# Side-chain changes in a minibinder for an RNA 2',3'-cyclic phosphodiesterase

The site on this Halobacillus RNA 2',3'-cyclic phosphodiesterase poses a mixed chemical problem. Aromatic and aliphatic side chains, which favour burial, lie among lysines and arginines, which need water or polar partners. A 63-residue minibinder with three helices was modelled against it. All structures and binding effects reported here, however plausible, are only computational predictions.

Target sequence: MSSHYFIGIPIKSSVREKCASWQQELLHSMSYKVWTNPNDLHITLKFLGACTKKQIDEWAAQLTKIEALYSFSLKIGPAGTFGDKKRPRVFFVKVERQPLLLEMKNRIEEIGELLGFPREKRDYSPHITLAKKWQDGESPLYKGTDDFNDEIALKIDRFHIYKIHPRSKPKYEIVATFNLKEDGRWRNL

Starting binder sequence: QEYSIDDKEAFVAVARAAYEELGYDNEEEFEEFAKDLYDMLKLYSRGSDTFTEEDLLAIGVFL

Predicted structure:
Amino acid sequence: MSSHYFIGIPIKSSVREKCASWQQELLHSMSYKVWTNPNDLHITLKFLGACTKKQIDEWAAQLTKIEALYSFSLKIGPAGTFGDKKRPRVFFVKVERQPLLLEMKNRIEEIGELLGFPREKRDYSPHITLAKKWQDGESPLYKGTDDFNDEIALKIDRFHIYKIHPRSKPKYEIVATFNLKEDGRWRNL
Amino acid sequence: QEYSIDDKEAFVAVARAAYEELGYDNEEEFEEFAKDLYDMLKLYSRGSDTFTEEDLLAIGVFL
């Protein structure tokens, strides 16, 4: 009966438009069945799985502690793929392993342990998924997936708890928002 | 419909239904998908011994 949730960073308007432009340029040449809706673009921090409302309320209470961190910038790019390079399962944009991003990730994992959620054992590889599910043929990017050398600055100033609606487009609903501190300036207490 | 997490035949059948509903059709990749799906289900079940198709759909969206 419980819905599924994750914690993630939204992709803002200008960067969202750049990612959508990349999707549009490649839509007819890369044979993916599922292209991420631009309103669903995100950087995952932690998948939570099935949660009760009480568990989400507990997460939201603890996540306010992360708001003590300052906002920061990181770079995204180049594009890459996971899986077989001729028929890659996932097409994505790399996200810099910026030290403050890694600190956010670690603090979220510590909160998860406190609340009885498993710590992710795999190394964190932050990314923005653009497409999934290769259909047919060989990828035109097989030899050139690293040729998307554009690097874009992305400001990280907030994150959300998202609820997953697997049969909807877009699929992800924001159910809580957490804002980081700005540039060392005074913030509300 | 709830299914036992230990019923591997039921799991595979429900995983295939989820795979198809998510729009996937590559038979060569189904076994890897199902394995990843089962591993995530076990990890995030947090002691539950049952699952539903909705559970598999929501996890599969994230795979």

Each candidate was made from the best design so far and compared with it. Changes always refer to binder residues.

## L37V

Under the L37V variant, predicted interaction with the target was favoured. Neither side chain at this helix 2 position made a lasting target contact, so the interface did not explain the gain. The change was carried forward.

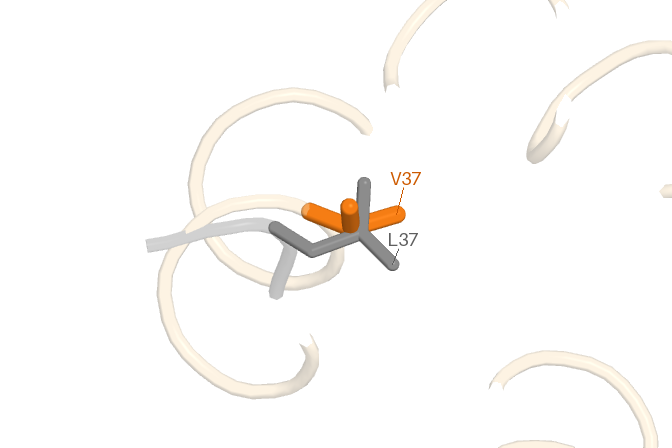
L37V, with the old side chain gray and the new one orange; target residues, blue in close-ups, are too distant to appear. Each close-up shows one of several predicted models, with close polar atoms joined by dashes; the text counts only contacts that most of the models share.

## Y24F+R46A+F62G+L63M

Predicted affinity declined steeply with Y24F+R46A+F62G+L63M. In helix 3, G62 gave up the phenyl ring's contacts with target F6, T44, F47 and I164. In the loops, A46 lost hydrogen bonds to the backbone of target L48 and A50, while F24 kept target K133 but lost K33 and V34. Stripping the large side chains at 46 and 62 probably outweighed a new backbone hydrogen bond from M63 to target K132.

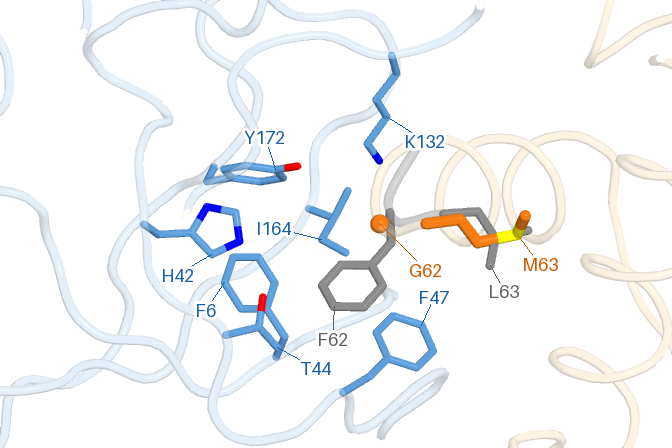
F62G and L63M with target F6, T44, F47, K132 and I164.

## S48A+G60A

Edited by S48A+G60A, the binder was predicted to bind more strongly. Loop position 48 stayed clear of the target, and position 60 only grazed target K132 as either residue. Binder E29 gained a salt bridge to target K133. Alanine may have steadied helix 3 better than glycine, although neither change was isolated. Both were retained.

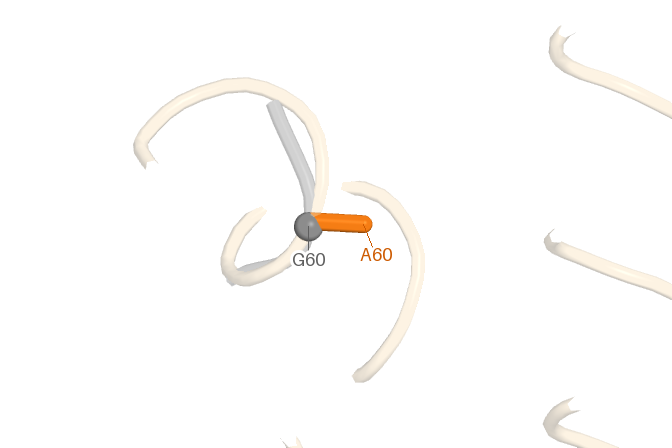
G60A, with no target residue near enough to draw.

## L43V+F62Q

Put simply, L43V+F62Q loosened predicted binding. The shorter V43 in helix 2 largely withdrew from target P118, and binder Y44 also lost that contact. Q62 still met target F47 and I164 and hydrogen-bonded to Y172, but no longer engaged F6 or T44. A polar amide seemed a poor substitute for a ring in this mostly hydrophobic pocket.

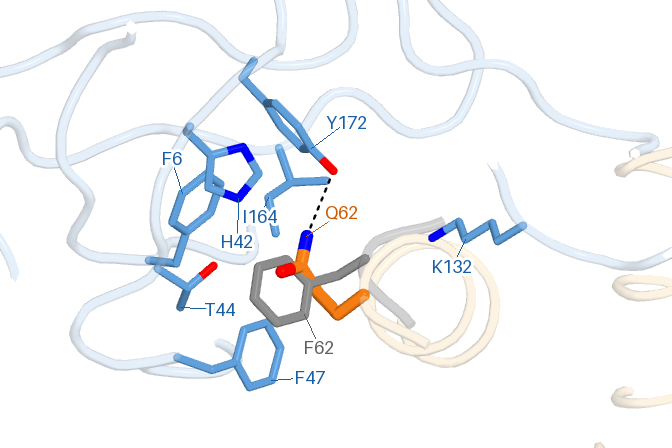
F62Q with target F6, T44, F47, I164 and Y172.

## E21H+D25S+I59M+V61E

With E21H+D25S+I59M+V61E in place, the best design so far remained much the better predicted binder. H21 in helix 1 replaced a salt bridge to target R167 with a hydrogen bond, and S25 in the following loop lost one to target K33. M59 settled against target H4. E61 gained a salt bridge to target K171 and a hydrogen bond to Y172 but left P166. These new polar contacts apparently did not repay the lost charge pairs and nonpolar contact.

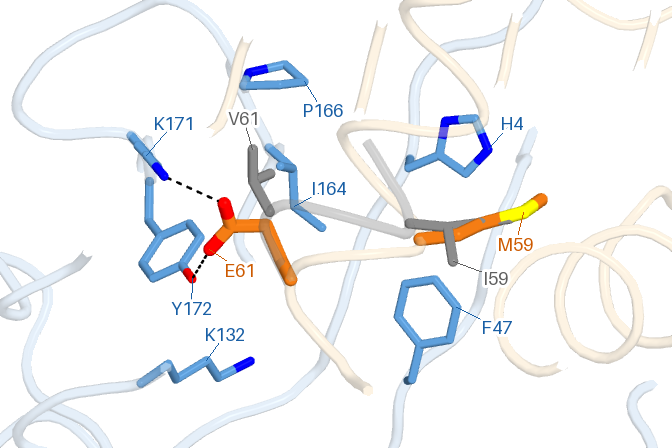
V61E and I59M with target H4, F47, P166, K171 and Y172.

## E21N+L57F+I59L

Under E21N+L57F+I59L, modelled binding was strongly disfavoured. In helix 3, F57 reached target R167 as well as P166, and L59 rested against target F47. Neutral N21, however, only brushed target P166 and R167. Loss of its salt bridge, shared with E21H, was a plausible cause, though the helix 3 changes could have contributed.

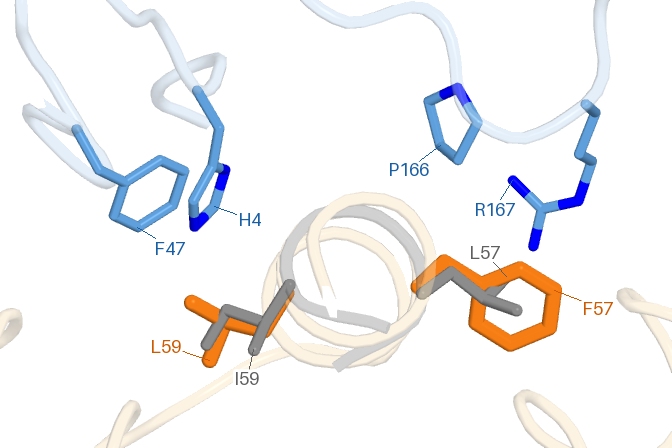
L57F and I59L with target H4, F47, P166 and R167.

## E32Q+A34V+D49K+E53Y

Predicted affinity improved with E32Q+A34V+D49K+E53Y. Q32 in helix 2 gave up a salt bridge to target R89, binder positions 34 and 49 remained out of contact, and Y53 in helix 3 lightly met target R167. Elsewhere, binder Y44 gained a hydrogen bond to target E120, L57 reached target R167, and F62 reached target Y172. The benefit may therefore have come from better seating of existing side chains. All four changes were kept.

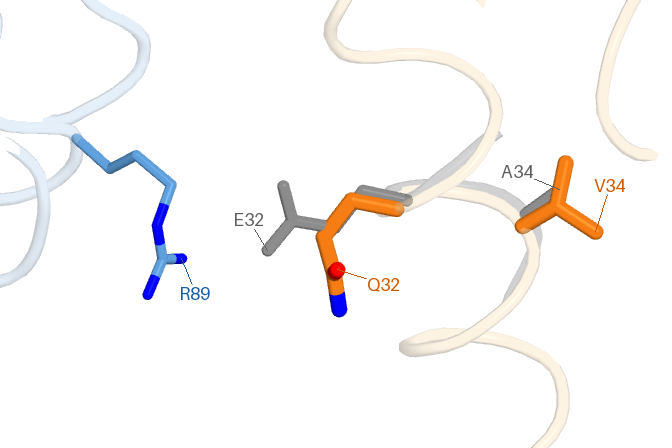
E32Q and A34V with target R89.

## A18V+L41F+L63N

After A18V+L41F+L63N, the binder was expected to bind more strongly. Positions 18 and 41, in helices 1 and 2, had no persistent target contact before or after. Terminal N63 preserved the backbone hydrogen bond to target K132, while binder L43 lost contact with target P118. These contacts did not account for the improvement. The set was carried forward.

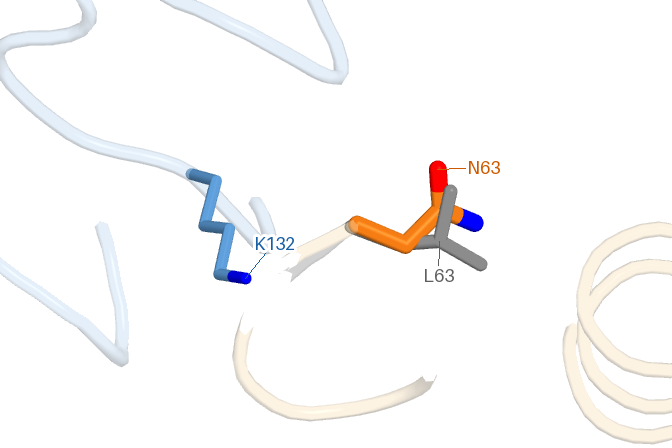
L63N with target K132.

## L57I

In short, L57I left predicted binding about as tight as before. Isoleucine kept target P166 but lost R167, suggesting that the extra reach of leucine mattered little. L57 was retained.

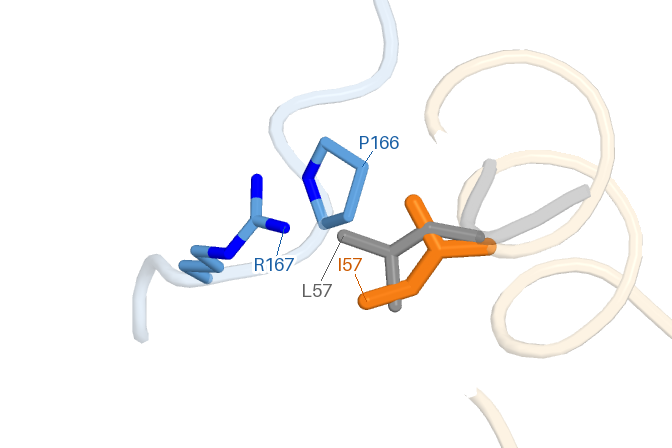
L57I with target P166 and R167.

## E29I+R46I+I59P+V61E

Against E29I+R46I+I59P+V61E, the best design so far was by far the better predicted binder. The candidate could not be placed reliably on the target, so its contacts were unknown. Previously, E29 had grazed target W134, R46 had bonded to the target backbone, I59 had met target F47, and V61 had met target P166 and K171. Proline may have disrupted helix 3, and isoleucine could not supply arginine's side-chain hydrogen bonds.

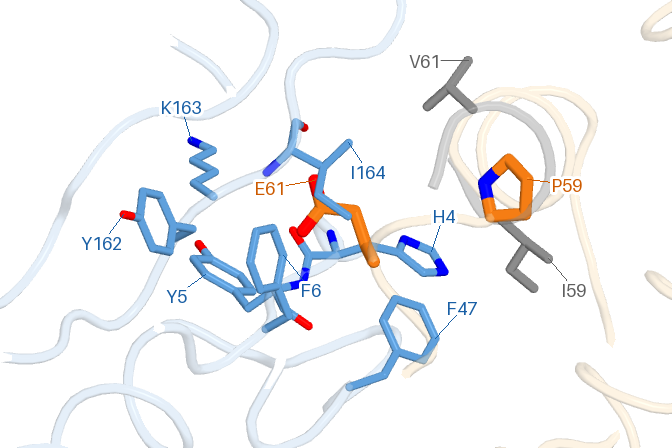
V61E and I59P laid onto the earlier design's pose, with target H4, F6, F47 and I164.

## I5L+R46P+A60G

Under I5L+R46P+A60G, predicted interaction was heavily disfavoured. Loop position 5 stayed away from the target. P46 retained target P118 but lost F117 and the hydrogen bonds to the L48 and A50 backbone, having no donor to offer. G60 lost the backbone hydrogen bond that A60 had by then formed with target K132. Either loss could have contributed.

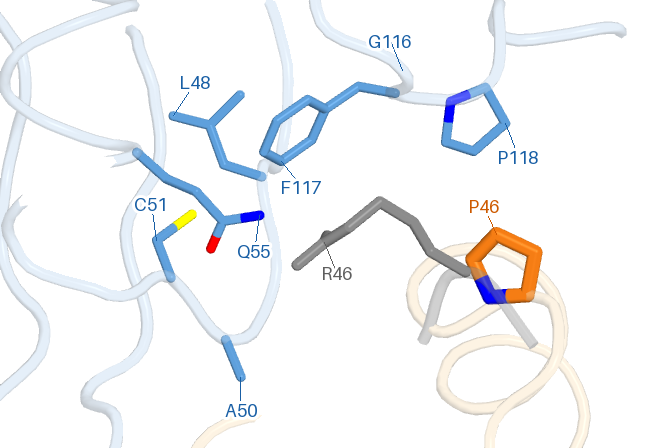
R46P with target L48, A50, F117 and P118.

## Y44Q+F62Y

Predicted affinity declined with Y44Q+F62Y. In helix 2, Q44 kept target F47, added G49, and exchanged the hydrogen bond to target E120 for one to the A50 backbone. Y62 kept the pocket's hydrophobic contacts and hydrogen-bonded to target T44. The cost may have lain in removing the ring at binder position 44 or in burying a hydroxyl at 62.

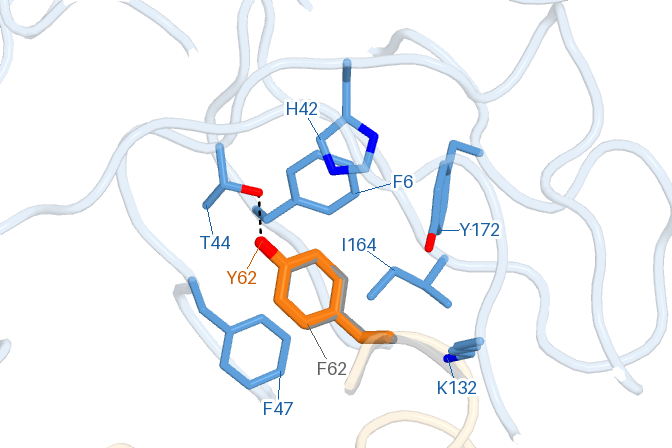
F62Y with target F6, T44, F47, I164 and Y172.

## M40Y

Edited by M40Y, the binder was predicted to bind about as strongly. Both side chains lay against target F47 from helix 2, suggesting that either a flexible nonpolar chain or a ring could cover it. M40 stayed in the design.

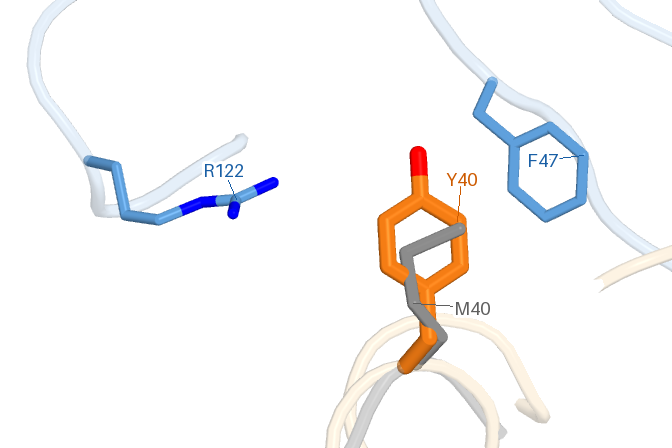
M40Y with target F47 and R122.

## Y19F+V61I

Simply stated, Y19F+V61I weakened modelled binding. F19 in helix 1 skimmed target K133 as tyrosine had, and I61 preserved valine's contacts with target K132, P166 and K171. Elsewhere, binder Y24 lost target V34 and binder M40 lost target F47. A small shift in seating was possible, but could not be assigned to either change.

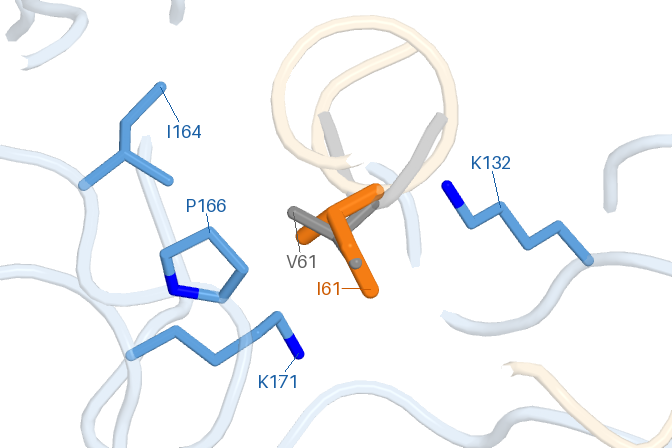
V61I with target K132, I164, P166 and K171.

## E21I+L22I+E29K+L43R

With E21I+L22I+E29K+L43R applied, the best design so far kept a wide lead in predicted binding. I21 lost the salt bridge to target R167, and K29 lost a faint contact with target W134. I22 met target K133, and R43 hydrogen-bonded to the backbone of target R119. However, binder Y24 left target K33 and V34, and binder M40 left target F47. The result again fitted a need for an acid at 21, without isolating it.

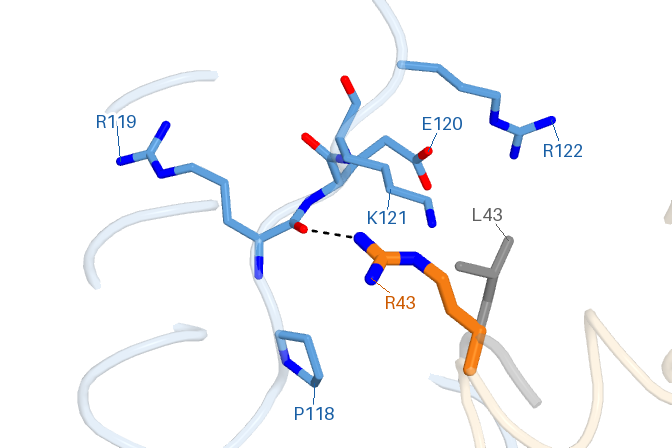
L43R with target P118, R119, E120 and R122.

## M40Y+Y44W+V61L

Under M40Y+Y44W+V61L, computed interaction was sharply disfavoured. Y40 traded target F47 for a hydrogen bond to R122, W44 kept target F47 but lost the E120 bond, and L61 lost target K171. Binder F62 also left target Y172, and N63 lost its bond to target K132. Because M40Y alone had been neutral, the larger side chains at 44 and 61, or crowding in combination, were the likelier causes.

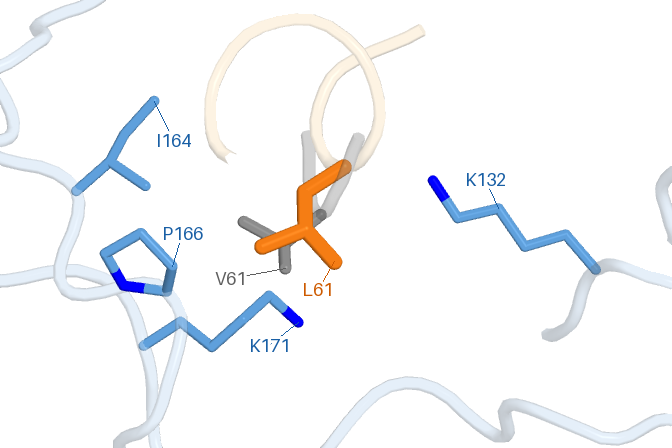
V61L with target K132, I164, P166 and K171.

## D6S+M40A+R46P+A58S

Predicted affinity fell steeply with D6S+M40A+R46P+A58S. Binder loop position 6 remained out of contact, and S58 in helix 3 met target H4 as alanine had. A40 no longer reached target F47, while P46 again lost target F117 and the bonds to the L48 and A50 backbone. The changes at 40 and 46 were thus the probable liabilities.

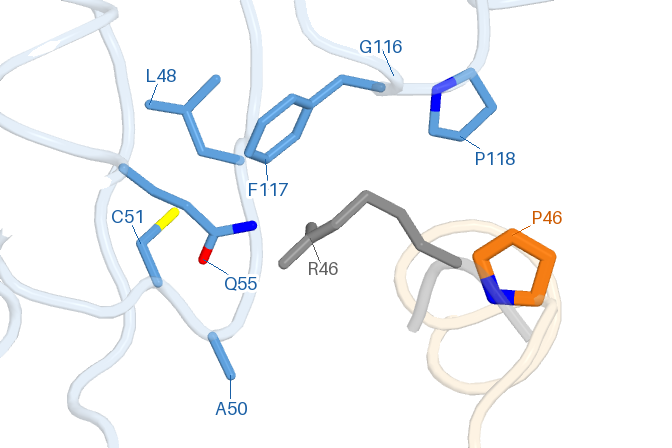
R46P with target L48, A50, F117 and P118.

## L22Y

Once edited by L22Y, the binder was expected to bind less strongly. At this helix 1 position, leucine had just brushed target K33, whereas tyrosine lay against target V34. The new contact did not explain the decline, although the ring may have fitted poorly within the binder. L22 was kept.

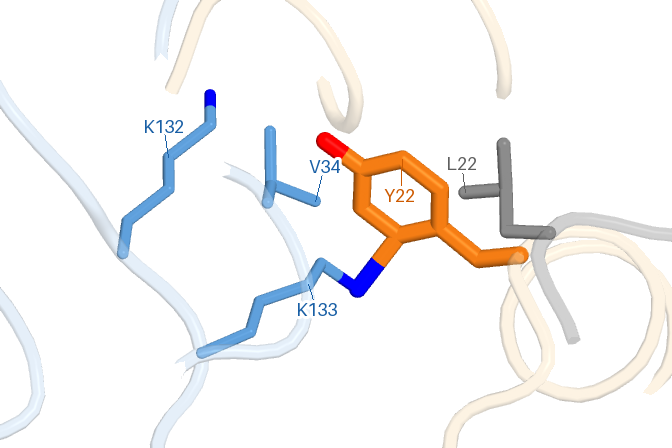
L22Y with target V34, K132 and K133.

## The best design

The best design overall combined L37V, S48A+G60A, E32Q+A34V+D49K+E53Y and A18V+L41F+L63N. Its predicted binding was far better than that of the starting design, and its interface was modelled with confidence.

Final binder sequence: QEYSIDDKEAFVAVARAVYEELGYDNEEEFEQFVKDVYDMFKLYSRGAKTFTYEDLLAIAVFN

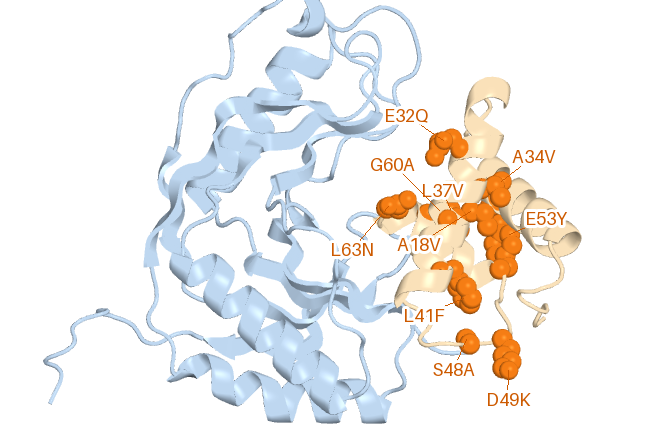
The final complex, with the target pale blue, the binder pale orange and side chains that differ from the start as orange spheres.

## What the target wants from a binder

The predictions favoured phenylalanine at binder position 62, among target F6, T44, F47, I164 and Y172, and a compact valine at 61, against target P166 and K171. Binder residues 60, 61 and 63 made backbone hydrogen bonds to target K132. Arginine was preferred at binder position 46, bonding to the target L48 and A50 backbone, and glutamate at 21, joining binder E54 in pairing with target R167. Most of these preferences were inferred from combined changes.

Target F47 was covered by binder M40, Y44 and I59, with the Y44 hydroxyl also engaging target E120. Binder Y24 lay across target K33, V34 and K133. Single changes showed tolerance for tyrosine at 40 and isoleucine at 57, but not for tyrosine at 22.

The predictions argued against removing the charges at 21 and 46, making 62 small or polar, enlarging or charging 61, and putting proline or glycine in helix 3. New hydrogen bonds often failed to compensate for lost contacts. The predicted gains came from keeping the main interface side chains and varying positions at the edge of the interface or away from it.